Design review of an antibody Fv against a bacterial zinc-finger protein

The target was a transcription factor zinc-finger domain-containing protein from Gammaproteobacteria, possibly represented here by just one domain. The site combined a helical stretch with neighbouring loops and part of a strand.

Target sequence: MQCPKCLSDMTVIDYQGIEIDRCSDCFGMFFDHLEKEDLKALEGADSIDIGDEFVGARFNEILDVPCPKCNVKMDHVLHKEPFEIKFESCPQCHGAYFDAGEFRDYMEEEIFDQFQDIVRHIE

Starting Fv: VH: QVQLQQWGAGLLKPSETLSLTCGVYGESVSSSHWSWVRQPPGKRLEWIGEILRSGDTIYHPSLKSRVTISLDMSKNQFSLNLTSVTAADTAVYFCARLRLRLLLSFDPWGQGTLVTVSS VL: DIQMTQSPSFVSASVGDRVTITCRASQGIYRYLAWYQQKPGKAPKLVIYAANKLQSGVPSRFSGSGSGTEFTLTISSLQPEDFATYYCQHVGEVISFGQGTKLEIK

Predicted structure:
């Protein structure tokens, strides 16, 4: 599986029973079934989202990239208020792709409820 | 292949504004991130800043108050303005493409322009 | 800011030699490191990106290694055209370069 942003190989990571593909170079992450998870039950986001947020921010500008699983164009999800939340979502498999630093930010207590709500409504 | 060609005035007096232009050939200026890097004589390369394909900019904090990087979509160019120059701004200035798929490395570079700030 | 320090500053070597130069970051930078070759009066040329990936058109005698804080560029059998100054580059909040390693013919 290739990273949709930098084309490097992705490594499979187990995060509390969730299979994640993480890019070996830019550390962006793809979640197959995040919309089906109780995100409140998950801990330690910074143990898997280990990339540099400033590097990740530069990759935010790449849009309309293929889903690493389905090879269809992913949709850019963007919500600006009250907190800015952005990621790529596959319209076919509903997988979610995050640039480095995004997932760990969205799992923070203040942002988390908004994030979970957005993820569940992609479907 | 993408090629960069740069131009602009190479001799300035203190307090003037440095203005350089980089022409982009072989790809749209809207398809990549673009950067300016300078090299004072005998010194290391110094990143000045970049302009993202969106038009957003990131500047080195030491230069942020004096620097502007801009896109010109109609001419397929990007530019550097550096205000209030001093002798410390004497350097060879390069434009470069910031490659996301090369993990934010620079390729290609422009040919370079020596800018000298006289006293 | 992350400081990039190259060693040695200067290498004198012969054609055919194996040469290794090192770049150290003041804190971990993962694989966000590139190597450039610059000849006098010329623009830098990308050699290695993502710490260990060879840029298209660069000879296979060039290789990179490392992650975290210590990185190396190796030329396995030095050629006449390899005499140049080499710079490492990292990307973080800012983009920065090492001070350079000048490789000269013995």

HC and LC mark the binder's heavy and light chains, each numbered sequentially rather than by an antibody scheme. All structures and outcomes here were computed, and none was measured.

In the starting model, both chains met R58 on the target helix. HC CDR-H2 lay against target E61, CDR-H3 leucines covered target V55, F59 and I62, and basic LC residues paired with target D25. Each trial was compared with the parent sequence, meaning the best design up to that point.

The first trial, HC S54Y, replaced a CDR-H2 serine that hydrogen-bonded to target E61. Predicted binding was preserved, and the parent sequence was kept. The tyrosine rested against target E61 and L63, so added packing may have offset the lost hydrogen bond.

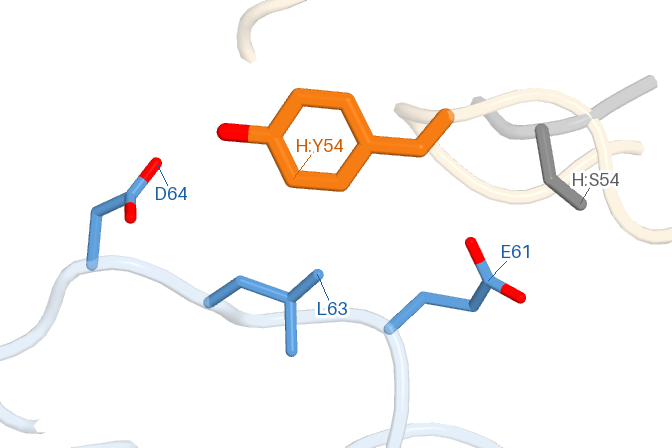
HC S54Y beside target E61, L63 and D64, with the old side chain gray, the new one orange and target residues blue. Only one of the repeated predictions is pictured each time, with dashes for its possible hydrogen bonds; some don't hold up in repeat predictions, and the text doesn't count them.

HC R101Y changed a CDR-H3 arginine that lay against target L7. Modelled affinity stood about level with that of the parent sequence, and the replacement was set aside. The ring reached target K5 and C6 as well as L7, but wider coverage of this loop apparently added little.

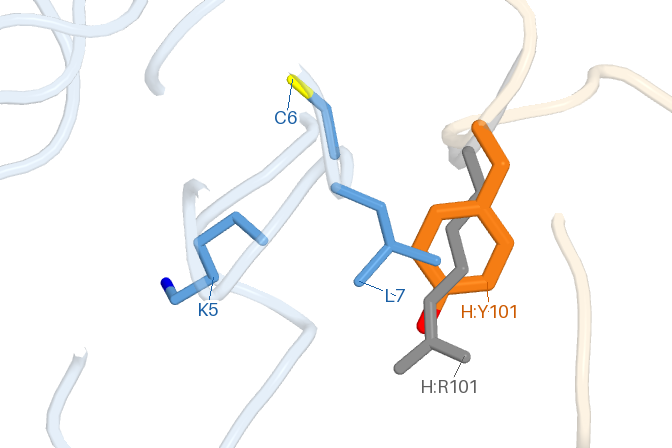
HC R101Y with target K5, C6 and L7.

HC E50W replaced the CDR-H2 glutamate that pressed against target R58 and formed a salt bridge with it. Incorporating it reduced predicted affinity sharply, so the glutamate stayed. The variant could not be placed reliably on the target. Loss of the charge pair, the bulk of the indole, or both were plausible causes.

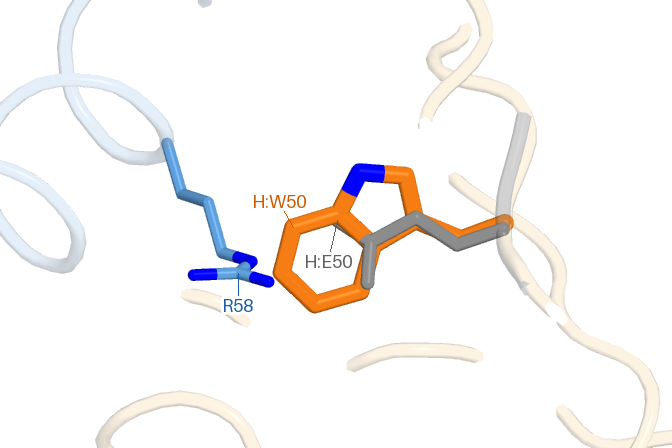
HC E50W laid onto the parent sequence's pose, beside target R58.

HC R101G removed the side chain that touched target L7. The computed verdict was neutral, and the parent sequence stood. The pose shifted, with the glycine backbone hydrogen-bonding to target D25 and HC H33 trading its bond to the backbone of target R58 for one to that of C6. The new contacts may have balanced those lost.

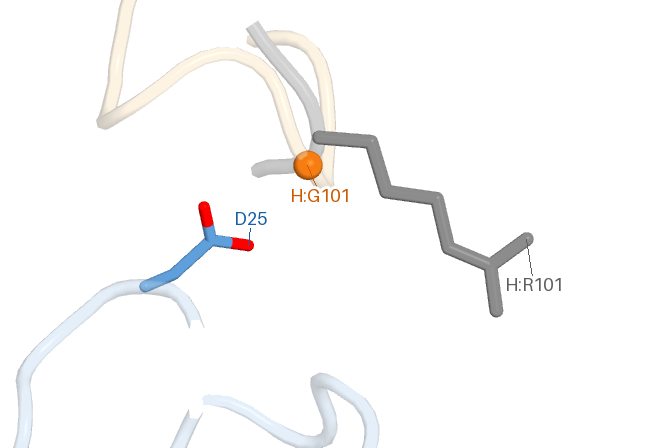
HC R101G near target D25, with the earlier binder laid onto the new pose.

HC R53K exchanged a CDR-H2 arginine resting on target E61 for lysine. It produced essentially unaltered predicted binding and was not retained. The lysine only grazed E61, suggesting that the arginine's packing there had contributed little.

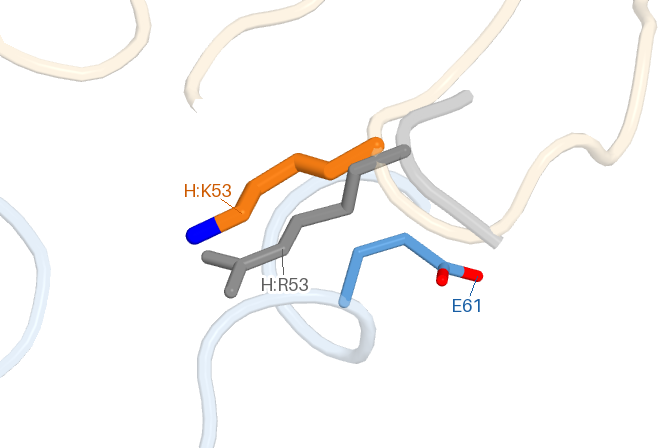
HC R53K with target E61.

HC R101E reversed the charge of the residue next to target L7. Binding was preserved in the model, and the parent sequence was unchanged. The glutamate made only marginal contact with target C6. With tyrosine, glycine and glutamate all tolerated, this position seemed to need no particular size or charge.

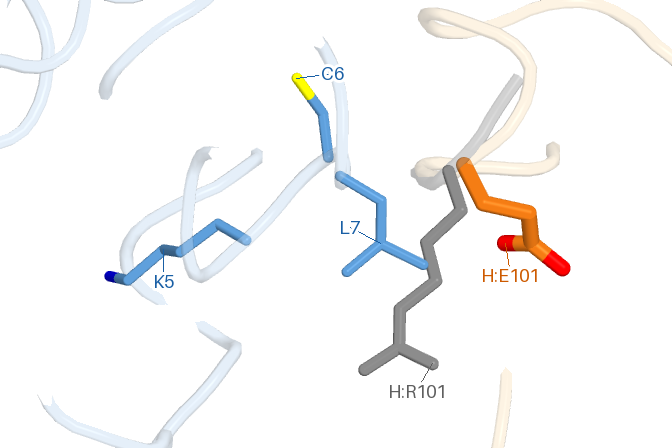
HC R101E with target K5, C6 and L7.

LC G92D added a side chain to a CDR-L3 glycine whose backbone hydrogen-bonded to target R58. Expected affinity stayed near that of the parent sequence, so glycine remained. The bond survived, as a main-chain interaction can, which probably explained the tolerance. Elsewhere, HC L103 and L104 lost contact with target F59, while LC Y32 gained a bond to the backbone of target D25.

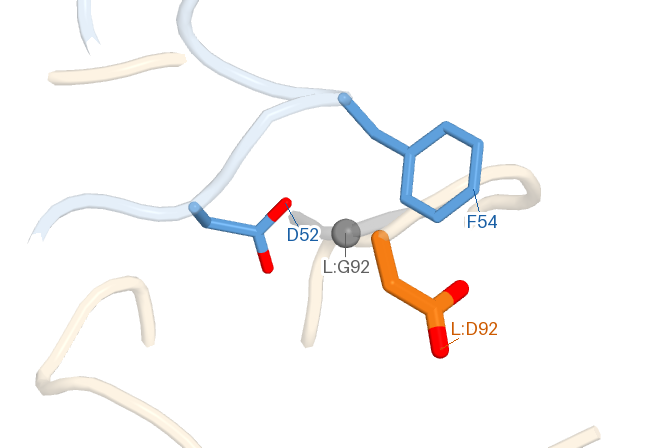
LC G92D near target D52 and F54.

LC E93W replaced a CDR-L3 glutamate that leaned on target F54 and bonded through its backbone to target R58. The replacement lowered predicted affinity and was dropped. No dependable pose emerged, but a large ring may have disturbed the loop's approach to R58.

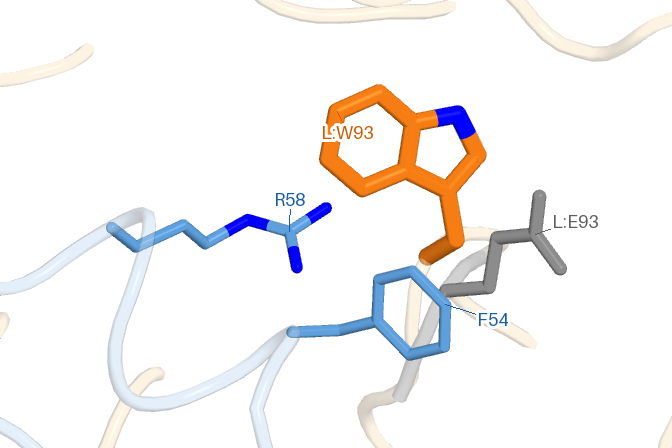
LC E93W with target F54 and R58.

LC E93F put a smaller aromatic in place of the same glutamate, beside target F54 and R58. The predicted result was a loss, and glutamate was kept. The pose was again uncertain. Together, these trials suggested that the position disfavored aromatic bulk or benefited from a negative charge near target R58.

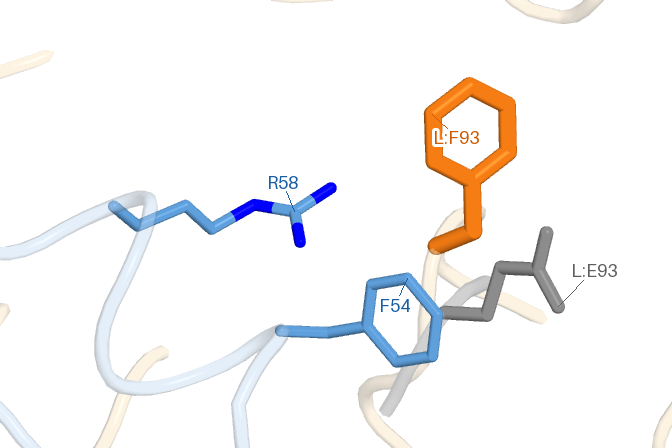
LC E93F with target F54 and R58.

HC L52Y changed a CDR-H2 leucine in contact with target E61. It produced tighter predicted binding and entered the parent sequence. The tyrosine touched both target R58 and E61, although HC H33 lost its contacts with them and HC R53 left E61. A broad ring may have fitted these long side chains better than leucine did.

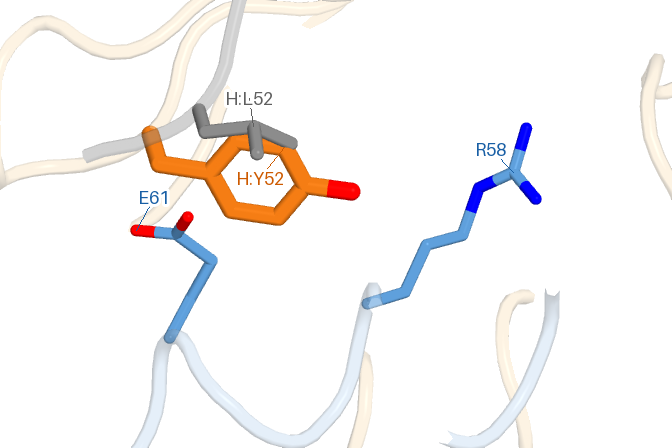
HC L52Y with target R58 and E61.

HC L100P replaced a CDR-H3 leucine lying on target F59 and I62. Modelled binding improved, and the replacement was carried forward with HC L52Y. Proline kept the same partners. HC H33 regained its contacts and HC R53 formed a salt bridge with target D64, while some contacts lapsed, including that of HC I58 with target R58. Because proline restricts the backbone, it may have held the loop in a favorable shape.

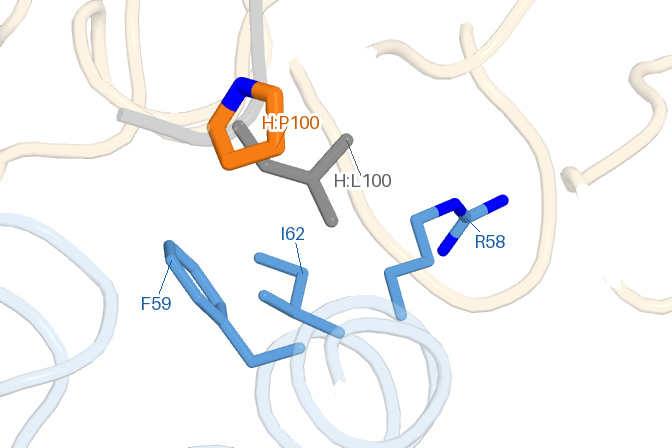
HC L100P with target R58, F59 and I62.

HC E50D shortened the glutamate that touched and charge-paired with target R58. Predicted affinity was about level with that of the parent sequence, which was kept. Aspartate gave up the packing but held the salt bridge. Set against the tryptophan result, this suggested that a compact acid mattered more than its exact length.

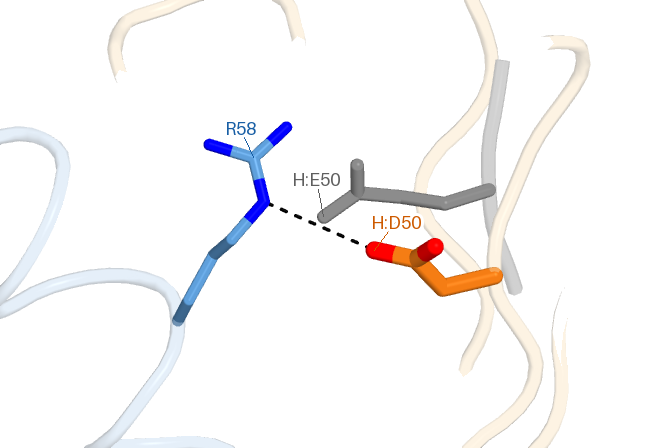
HC E50D with target R58.

LC K53R changed a CDR-L2 lysine that formed a salt bridge with target D25. Incorporating it boosted computed affinity, and it joined the parent sequence. Arginine made the same bridge, so the contacts alone did not explain the gain. Its guanidinium group may have met the carboxylate with better geometry.

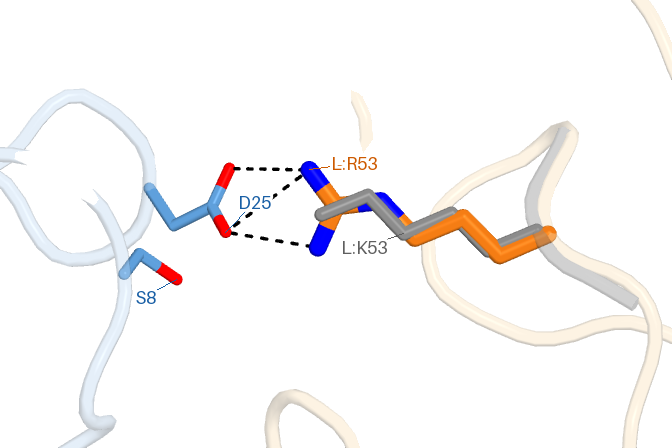
LC K53R with target S8 and D25.

HC H33F replaced a CDR-H1 histidine that hydrogen-bonded to the backbone of target R58 and touched E61. It left predicted binding essentially unaltered and was not adopted. Phenylalanine lay against target R58, E61 and I62, perhaps making up in packing for the missing bond.

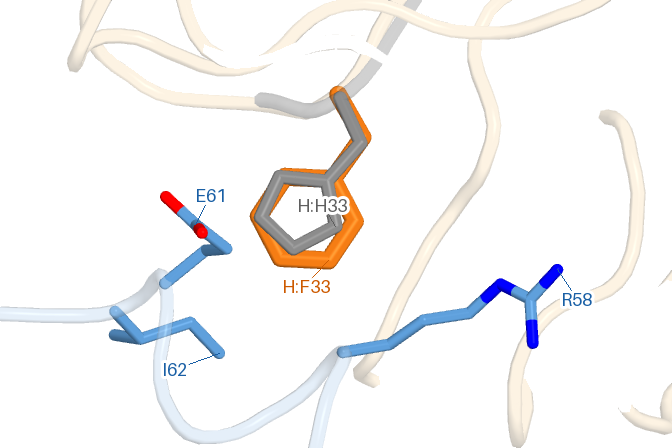
HC H33F with target R58, E61 and I62.

The best design overall carried HC L52Y/L100P and LC K53R. It was predicted to bind far better than the starting Fv, and its interface was modelled with confidence.

Final Fv: VH: QVQLQQWGAGLLKPSETLSLTCGVYGESVSSSHWSWVRQPPGKRLEWIGEIYRSGDTIYHPSLKSRVTISLDMSKNQFSLNLTSVTAADTAVYFCARLRPRLLLSFDPWGQGTLVTVSS VL: DIQMTQSPSFVSASVGDRVTITCRASQGIYRYLAWYQQKPGKAPKLVIYAANRLQSGVPSRFSGSGSGTEFTLTISSLQPEDFATYYCQHVGEVISFGQGTKLEIK

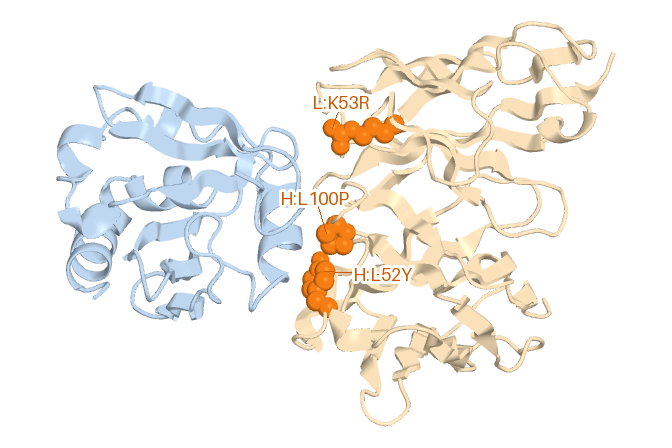
The final complex, with the target pale blue, the binder pale orange and the side chains of HC L52Y/L100P and LC K53R as orange spheres.

The predictions favored a binder that surrounded target R58, with an acid at HC 50 and backbone hydrogen bonds from LC G92 and E93. They preferred tyrosine to leucine at HC 52 beside target E61, proline to leucine at HC 100 over target F59 and I62, and arginine to lysine at LC 53 opposite target D25. HC L104 and LC Y30, R31 and Y32 also lined the interface but were never varied. HC 101 was permissive, and the single alternatives tried at HC 33, 53 and 54 and LC 92 made little difference. The replacements to avoid, on these predictions, were tryptophan or phenylalanine at LC 93 and, above all, tryptophan at HC 50.